The starting design is a 94-residue minibinder that rests its helices 2 and 5 against the target, an HPr family phosphocarrier protein from Eubacteriales. All structures and changes in binding described here are predicted, not measured.

Target sequence: MITRKMVVNIKEDSEGKLPVAMFVQVASRFDSKIYLELEDKKINAKSIMGMMSLPFYANEELLVSCEGADEAEAIETIEEFLQS

Starting design: SEKEVKKLVKELKKAKTVQDKARIFVKRLLEAAGSLELVKEMAKGLREVASKKSRKAANEVADKIIEAGKNGEIENEGFWWKILFLLQFVLANQ

Co-folded model of the target and the binder:
């Protein structure tokens, strides 16, 4: 299991797309279990319902955990997405 | 009650991004899931924030929300994926 603290720096999409929906789709490609922790809440990164209720803001600090065979690739890809 | 509809409308108009609008609506609808009356009020608020461009989409989402409330499906992942794009369109075109 790899756990890493990350800061969200996702640019707003002027076309009105929801960045969190794309995040869930990216996270869902990995076999690893992926969780985000914010404000004492632990949310499954593969759940659209859970992730949409999270205060997924620019400059929010998240604790990200990836556990599985592809955990190293998962944690790096997620960090790159959150900094995009 | 009309108080809950007005509160939702005010919150959705105040929020700056589609992401924040979506988070607010998801939270309010999940809180309402145990009461069909409250679910209907959330659907009404969504219709009230719609512009002329998004009114048809808002009516469709509202109908799906009420149906999900009747069927106990508000907390189902599939329901949220089903309405996601229309919900996004309404919130982006208030």
């Amino acid at each position: 299991m790899i756990t890493r603290k990350m800061v969200v720096n996702i640019k707003e999409d002027s076309e009105g797309k929801l960045p969190v929906a794309m995040f869930v789709q990216v996270a869902s490609r990995f076999d690893s279990k992926i969780y985000l922790e914010l404000e004492d809440k632990k949310i499954n990164a593969k759940s659209i319902m859970g992730m949409m209720s999270l205060p997924f803001y620019a400059n929010e600090e998240l604790l990200v955990s990836c556990e599985g065979a592809d955990e190293a690739e998962a944690i790096e890809t997620i960090e790159e997405f959150l900094q995009s | 009650s009309e108080k809950e509809v007005k509160k939702l409308v005010k919150e959705l108009k105040k929020a700056k991004t589609v992401q924040d609008k979506a988070r607010i609506f998801v939270k309010r609808l999940l809180e309402a899931a145990g009461s069909l009356e409250l679910v209907k009020e959330m659907a009404k608020g969504l219709r009230e924030v719609a512009s002329k461009k998004s009114r048809k989409a808002a009516n469709e989402v509202a109908d799906k929300i009420i149906e999900a409330g009747k069927n106990g499906e508000i907390e189902n992942e599939g329901f949220w994926w089903k309405i996601l794009f229309l919900l996004q369109f309404v919130l982006a075109n208030q």

From helix 2, binder V18 and A22 touch target L18, V26 meets target M52, and L30 meets target M49. From helix 5, binder W80, W81 and L84 cover a hydrophobic patch formed by target V24, I48, M49 and M52, flanked by hydrogen bonds from binder E77 and Q88. Each step mutates the running best, initially this design, and is compared with it.

## Step 1: Q88E

Binder Q88, on helix 5, lies against the target's G16–L18 loop and hydrogen-bonds to the backbone of G16 and L18. With glutamate here, the design is predicted to bind much more weakly, and the mutation is dropped. No reliable pose emerges. Glutamate keeps the shape of glutamine but cannot donate a hydrogen bond to a backbone carbonyl, which may matter in this setting.

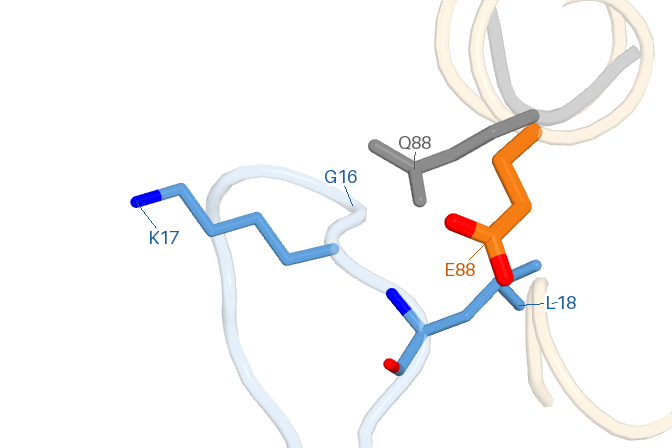
Q88E overlaid on the earlier pose beside target G16, K17 and L18, with the old side chain gray, the new one orange and target residues blue. Throughout, dashed lines are the polar contacts of just the one model drawn; the text counts only contacts that most of the models share.

## Step 2: V18P + E75H + E77A + L84V

Binder V18 touches target G16 and L18, the loop residue E75 grazes M49, and L84 rests on M52. Binder E77 hydrogen-bonds to target S47 and the backbone of I48 and M49. The predicted effect is strongly negative, so the set is discarded. The complex has no dependable arrangement. Losing the E77 carboxylate is a plausible cause, but its share cannot be separated from the other mutations.

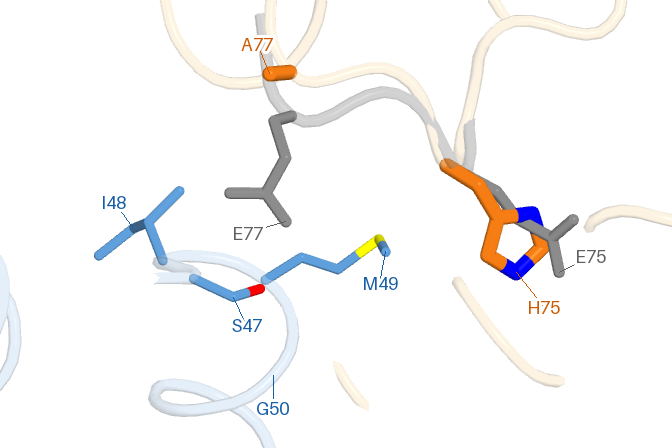
E77A and E75H overlaid on the earlier pose near target S47, I48 and M49.

## Step 3: E77R

This time binder E77, with its bonds to target S47, I48 and M49, changes alone. Predicted affinity is far lower, and glutamate stays. The variant cannot be placed with confidence. The target residues lie at the start of a helix, where exposed backbone NH groups welcome a negatively charged acceptor. Arginine, a positively charged donor, probably cannot serve them.

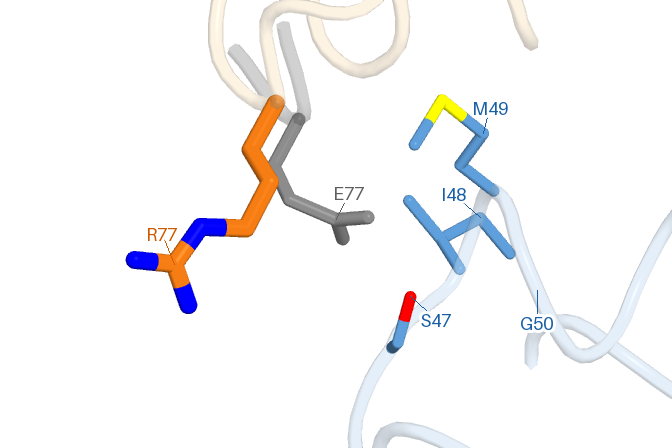
E77R overlaid on the earlier pose at target S47, I48 and M49.

## Step 4: V26P

Binder V26 sits within helix 2, against target M52. Proline is predicted to destabilize the complex severely and is rejected. No trustworthy pose remains. Proline lacks the backbone NH needed for helical hydrogen bonding, so it may distort a helix that carries much of the interface.

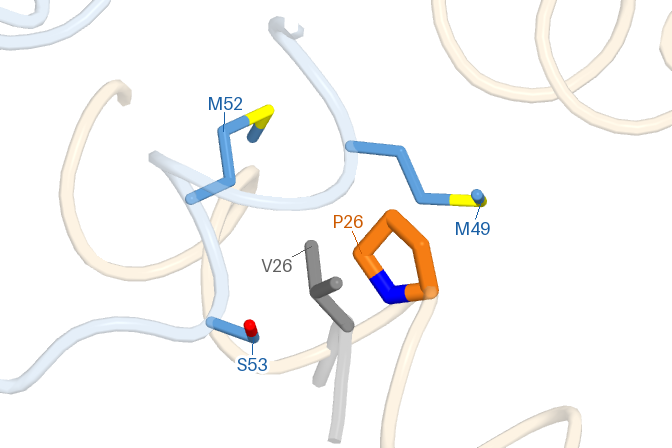
V26P overlaid on the earlier pose near target M49, M52 and S53.

## Step 5: V26L

The same binder valine, touching target M52, now becomes leucine. This design is predicted to bind more tightly and becomes the running best.

L26 still meets M52. Elsewhere, binder Q19 gains a hydrogen bond to the target V20 backbone and W80 reaches I48, while some contacts disappear, including that of binder L84 with M52. Leucine reaches farther than valine and suits a helix better, so it may improve both packing and helix stability.

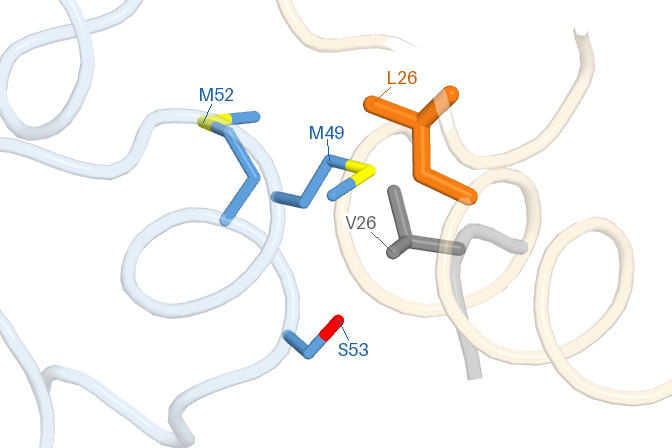
V26L beside target M49, M52 and S53.

## Step 6: L26W

Binder L26, resting on target M52, is enlarged to tryptophan. Predicted affinity is lower, so leucine is kept.

W26 actually touches more of the target, spanning M49, M52 and S53, and new hydrogen bonds appear elsewhere. However, binder R23 stops packing against S53 and W80 loses I48. The contacts do not clearly explain the outcome, though the rigid ring may displace neighbors that fitted well around leucine.

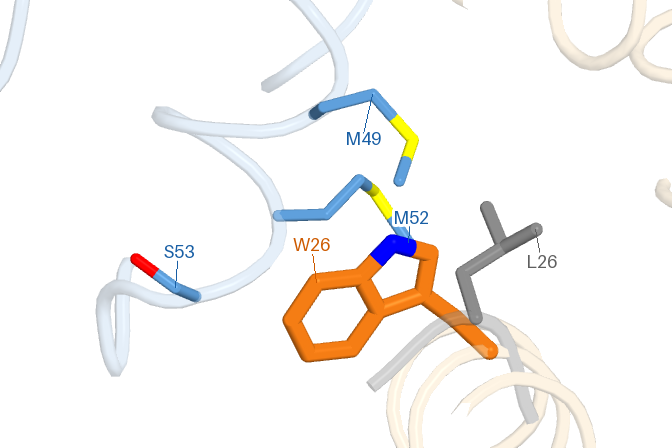
L26W beside target M49, M52 and S53.

## Step 7: E60Y + L84F + L86P + Q88E

Binder E60, on helix 4, and L86, on helix 5, have no lasting contact with the target. In the running best, L84 touches target L18 and I48, while Q88 touches G16 and L18 and bonds to the G16 backbone. The combination is predicted to be beneficial, and all four mutations are carried forward.

F84 spreads across target L18, V20, A21, I48 and M52. E88 lies against K17 and L18 and bonds to the L18 backbone, while Y60 and P86 stay out of the interface. Fuller hydrophobic packing by phenylalanine is an appealing explanation, but no mutation is isolated here. Q88E fared badly alone in step 1, so its effect may depend on its surroundings, or the other mutations may outweigh its cost.

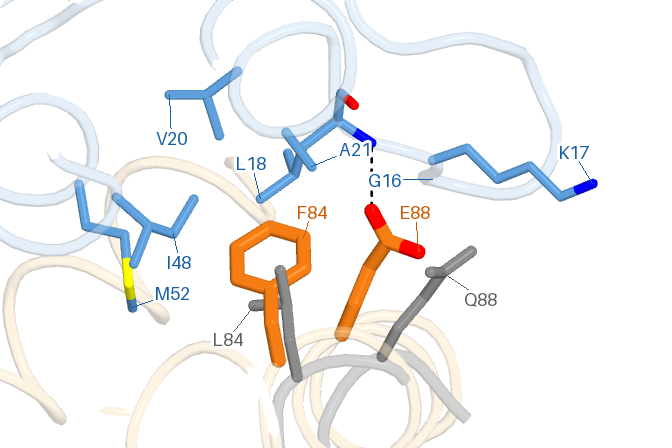
L84F and Q88E among target G16, K17, L18, V20, A21, I48 and M52.

## Step 8: E77L

Binder E77 now packs against target S47 and I48, bonding to S47 and the I48 backbone. Leucine is predicted to be highly deleterious and is not retained. The binding geometry becomes uncertain. Although hydrophobic residues are nearby, leucine would probably cover polar groups without satisfying them.

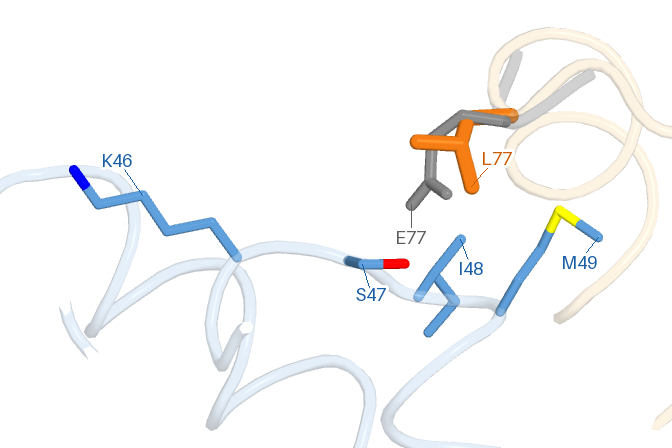
E77L overlaid on the earlier pose at target K46, S47, I48 and M49.

## Step 9: W81K

Binder W81, on helix 5, covers target A21, V24, Q25 and I48. The lysine variant is predicted to bind far more weakly, leaving the running best unchanged. It has no well-defined pose. A thin, flexible chain is unlikely to replace a broad ring on this mostly nonpolar surface, and burying its charge would be costly.

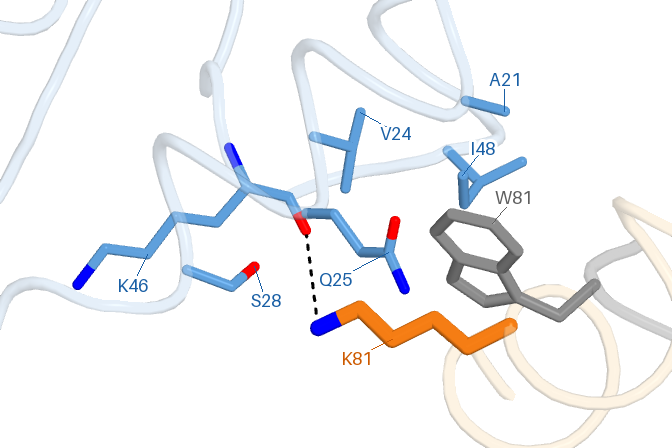
W81K near target A21, V24, Q25 and I48.

## Step 10: E77Y

Tyrosine replaces binder E77, the partner of target S47 and the I48 backbone. The predicted effect is sharply negative, and E77 remains. No convincing complex forms. Tyrosine can hydrogen-bond, but its neutral hydroxyl sits beyond a bulky ring and probably cannot reproduce the carboxylate's position or charge.

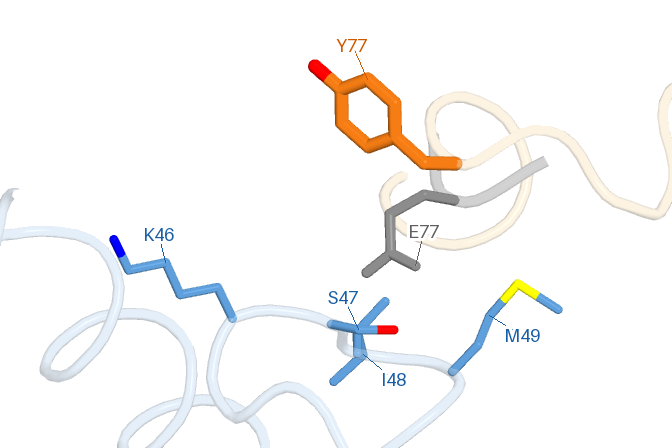
E77Y overlaid on the earlier pose at target K46, S47, I48 and M49.

## Step 11: T17I + Q19M + R23K + E75M

Binder T17 and E75 only brush target E12 and M49, respectively, and R23 rests on S53 and L54. Binder Q19 touches target Y57, bonds to the backbone of M52 and L54, and uses its own backbone to bond to E12. Together the mutations are predicted to destabilize the complex greatly, and none is kept. The pose is unresolved. Methionine cannot make glutamine's amide hydrogen bonds, which makes Q19M a suspect, although the others may contribute.

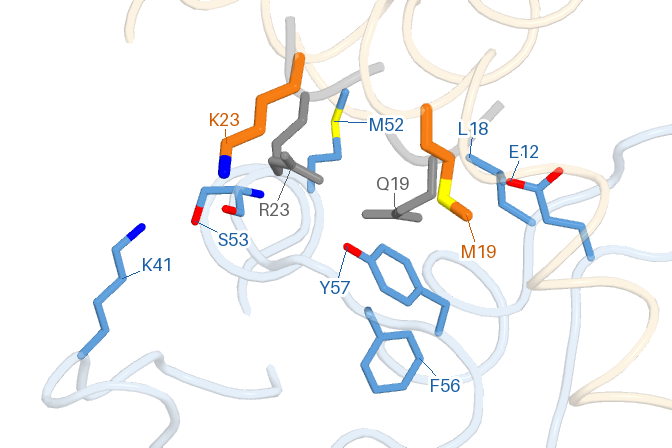
Q19M and R23K overlaid on the earlier pose near target E12, M52, S53 and Y57.

## Step 12: E77R

The mutation from step 3 returns in the newer running best, where binder E77 bonds to target S47 and I48. Predicted affinity is again much lower, and it is set aside. No credible pose is found. Arginine, leucine and tyrosine differ widely yet fare alike, suggesting that the missing carboxylate is their shared problem.

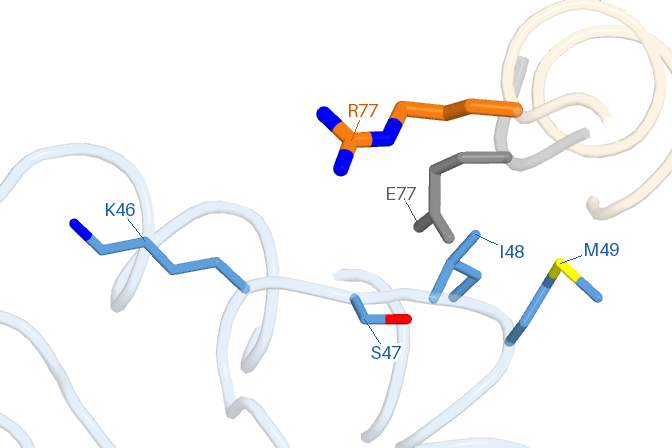
E77R overlaid on the earlier pose at target K46, S47, I48 and M49.

## Step 13: F84M

Binder F84 lies among target L18, V20, A21, I48 and M52. Methionine is predicted to be strongly deleterious, so phenylalanine stays.

M84 keeps only A21 and I48. Binder Q19, on the other interface helix, also loses its bonds to target E12, M52 and L54. This single mutation suggests that hydrophobicity alone is insufficient: the ring's breadth and rigidity may help seat the whole binder.

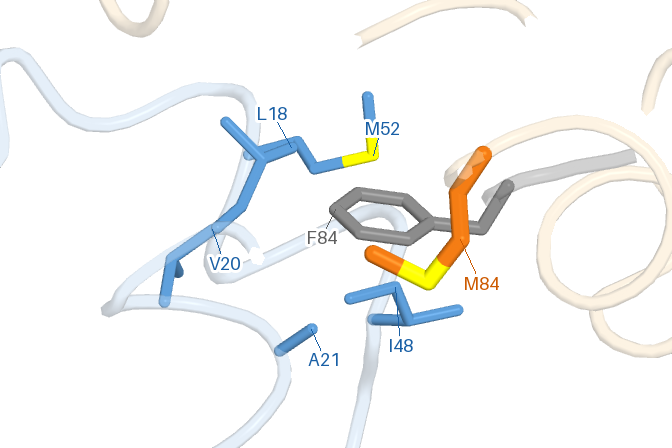
F84M among target L18, V20, A21, I48 and M52.

## Step 14: L30I + E75D + N76V + L87V

Binder L30 packs against target M49. The loop residues E75 and N76 skim that same methionine, and L87 skims M52. The variant is predicted to bind much more weakly and is discarded. Its placement is unreliable, and the sparse original contacts offer little explanation. Isoleucine and valine branch close to the backbone, which might disturb the helices or the loop preceding binder E77.

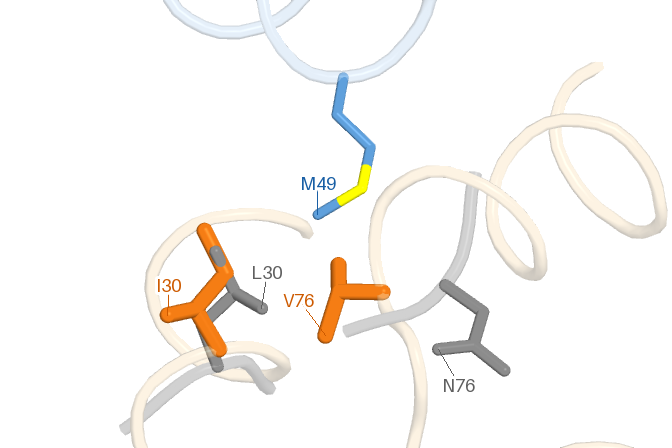
L30I and N76V overlaid on the earlier pose near target M49.

## Step 15: A22L

Binder A22, on helix 2, only just reaches target L18 and M52. Leucine is predicted to stabilize the complex, giving a new running best.

L22 packs against M52. Binder Q19 adds a bond to the target M51 backbone and A92 meets K17, while binder V18 lets go of E12 and L18. The longer nonpolar side chain likely fills space that alanine left beside the methionine, one helical turn from binder L26.

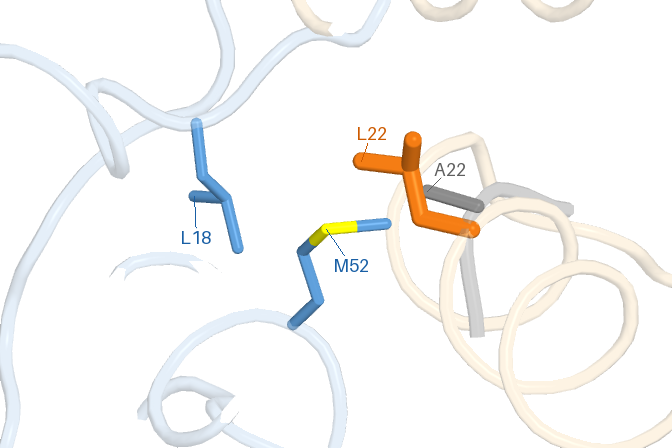
A22L beside target L18 and M52.

## Step 16: T17N + V18D + D20P + F84Y

Binder T17 touches target Y57, D20 hydrogen-bonds to it, and V18 touches G16. Binder F84 covers target V20, A21, I48 and M52. The predicted effect is very negative, and the running best stands.

N17 and P20 make no lasting target contact, D18 merely grazes K17, and Y84 loses V20. Binder Q19 also loses its bonds to the backbone of target M51, M52 and L54. The start of helix 2 may have shifted, or the tyrosine hydroxyl may fit poorly in a nonpolar site, but these causes cannot be separated.

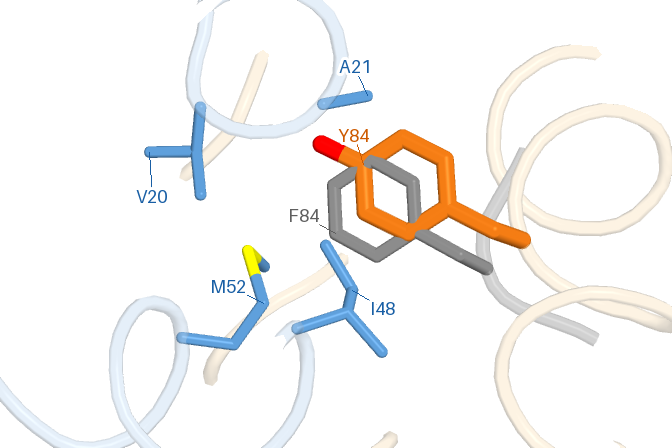
F84Y among target V20, A21, I48 and M52.

## What the target wants

The best design overall comes from step 15. It carries A22L + V26L + E60Y + L84F + L86P + Q88E and is predicted to bind far more tightly than the start, with a confidently modelled interface.

Final design: SEKEVKKLVKELKKAKTVQDKLRIFLKRLLEAAGSLELVKEMAKGLREVASKKSRKAANYVADKIIEAGKNGEIENEGFWWKIFFPLEFVLANQ

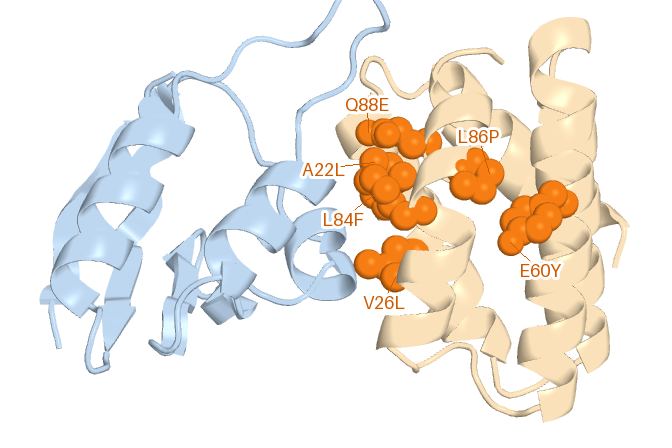
The final complex, with the target pale blue, the binder pale orange and side chains that differ from the start as orange spheres.

The predictions favor a closely fitted hydrophobic center. Binder L22 and L26 meet target M52, with leucine preferred to alanine at 22 and to valine or tryptophan at 26. Broad aromatic rings at binder W81 and F84 cover target V20, A21, V24 and I48 between them. Binder L30 and W80 pack on target M49, though neither was tested alone.

Around this center, the predictions favor specific polar partners. The clearest is binder E77, whose carboxylate meets target S47 and the I48 backbone. Binder Q19 bonds to the backbone of target M51, M52 and L54, but the evidence for its importance is indirect. The individual value of binder Y60, P86 and E88 remains unknown.

By these predictions, the changes to avoid are removing the carboxylate at binder position 77, replacing W81 with a charged chain or F84 with a flexible one, and putting proline or an oversized ring at position 26.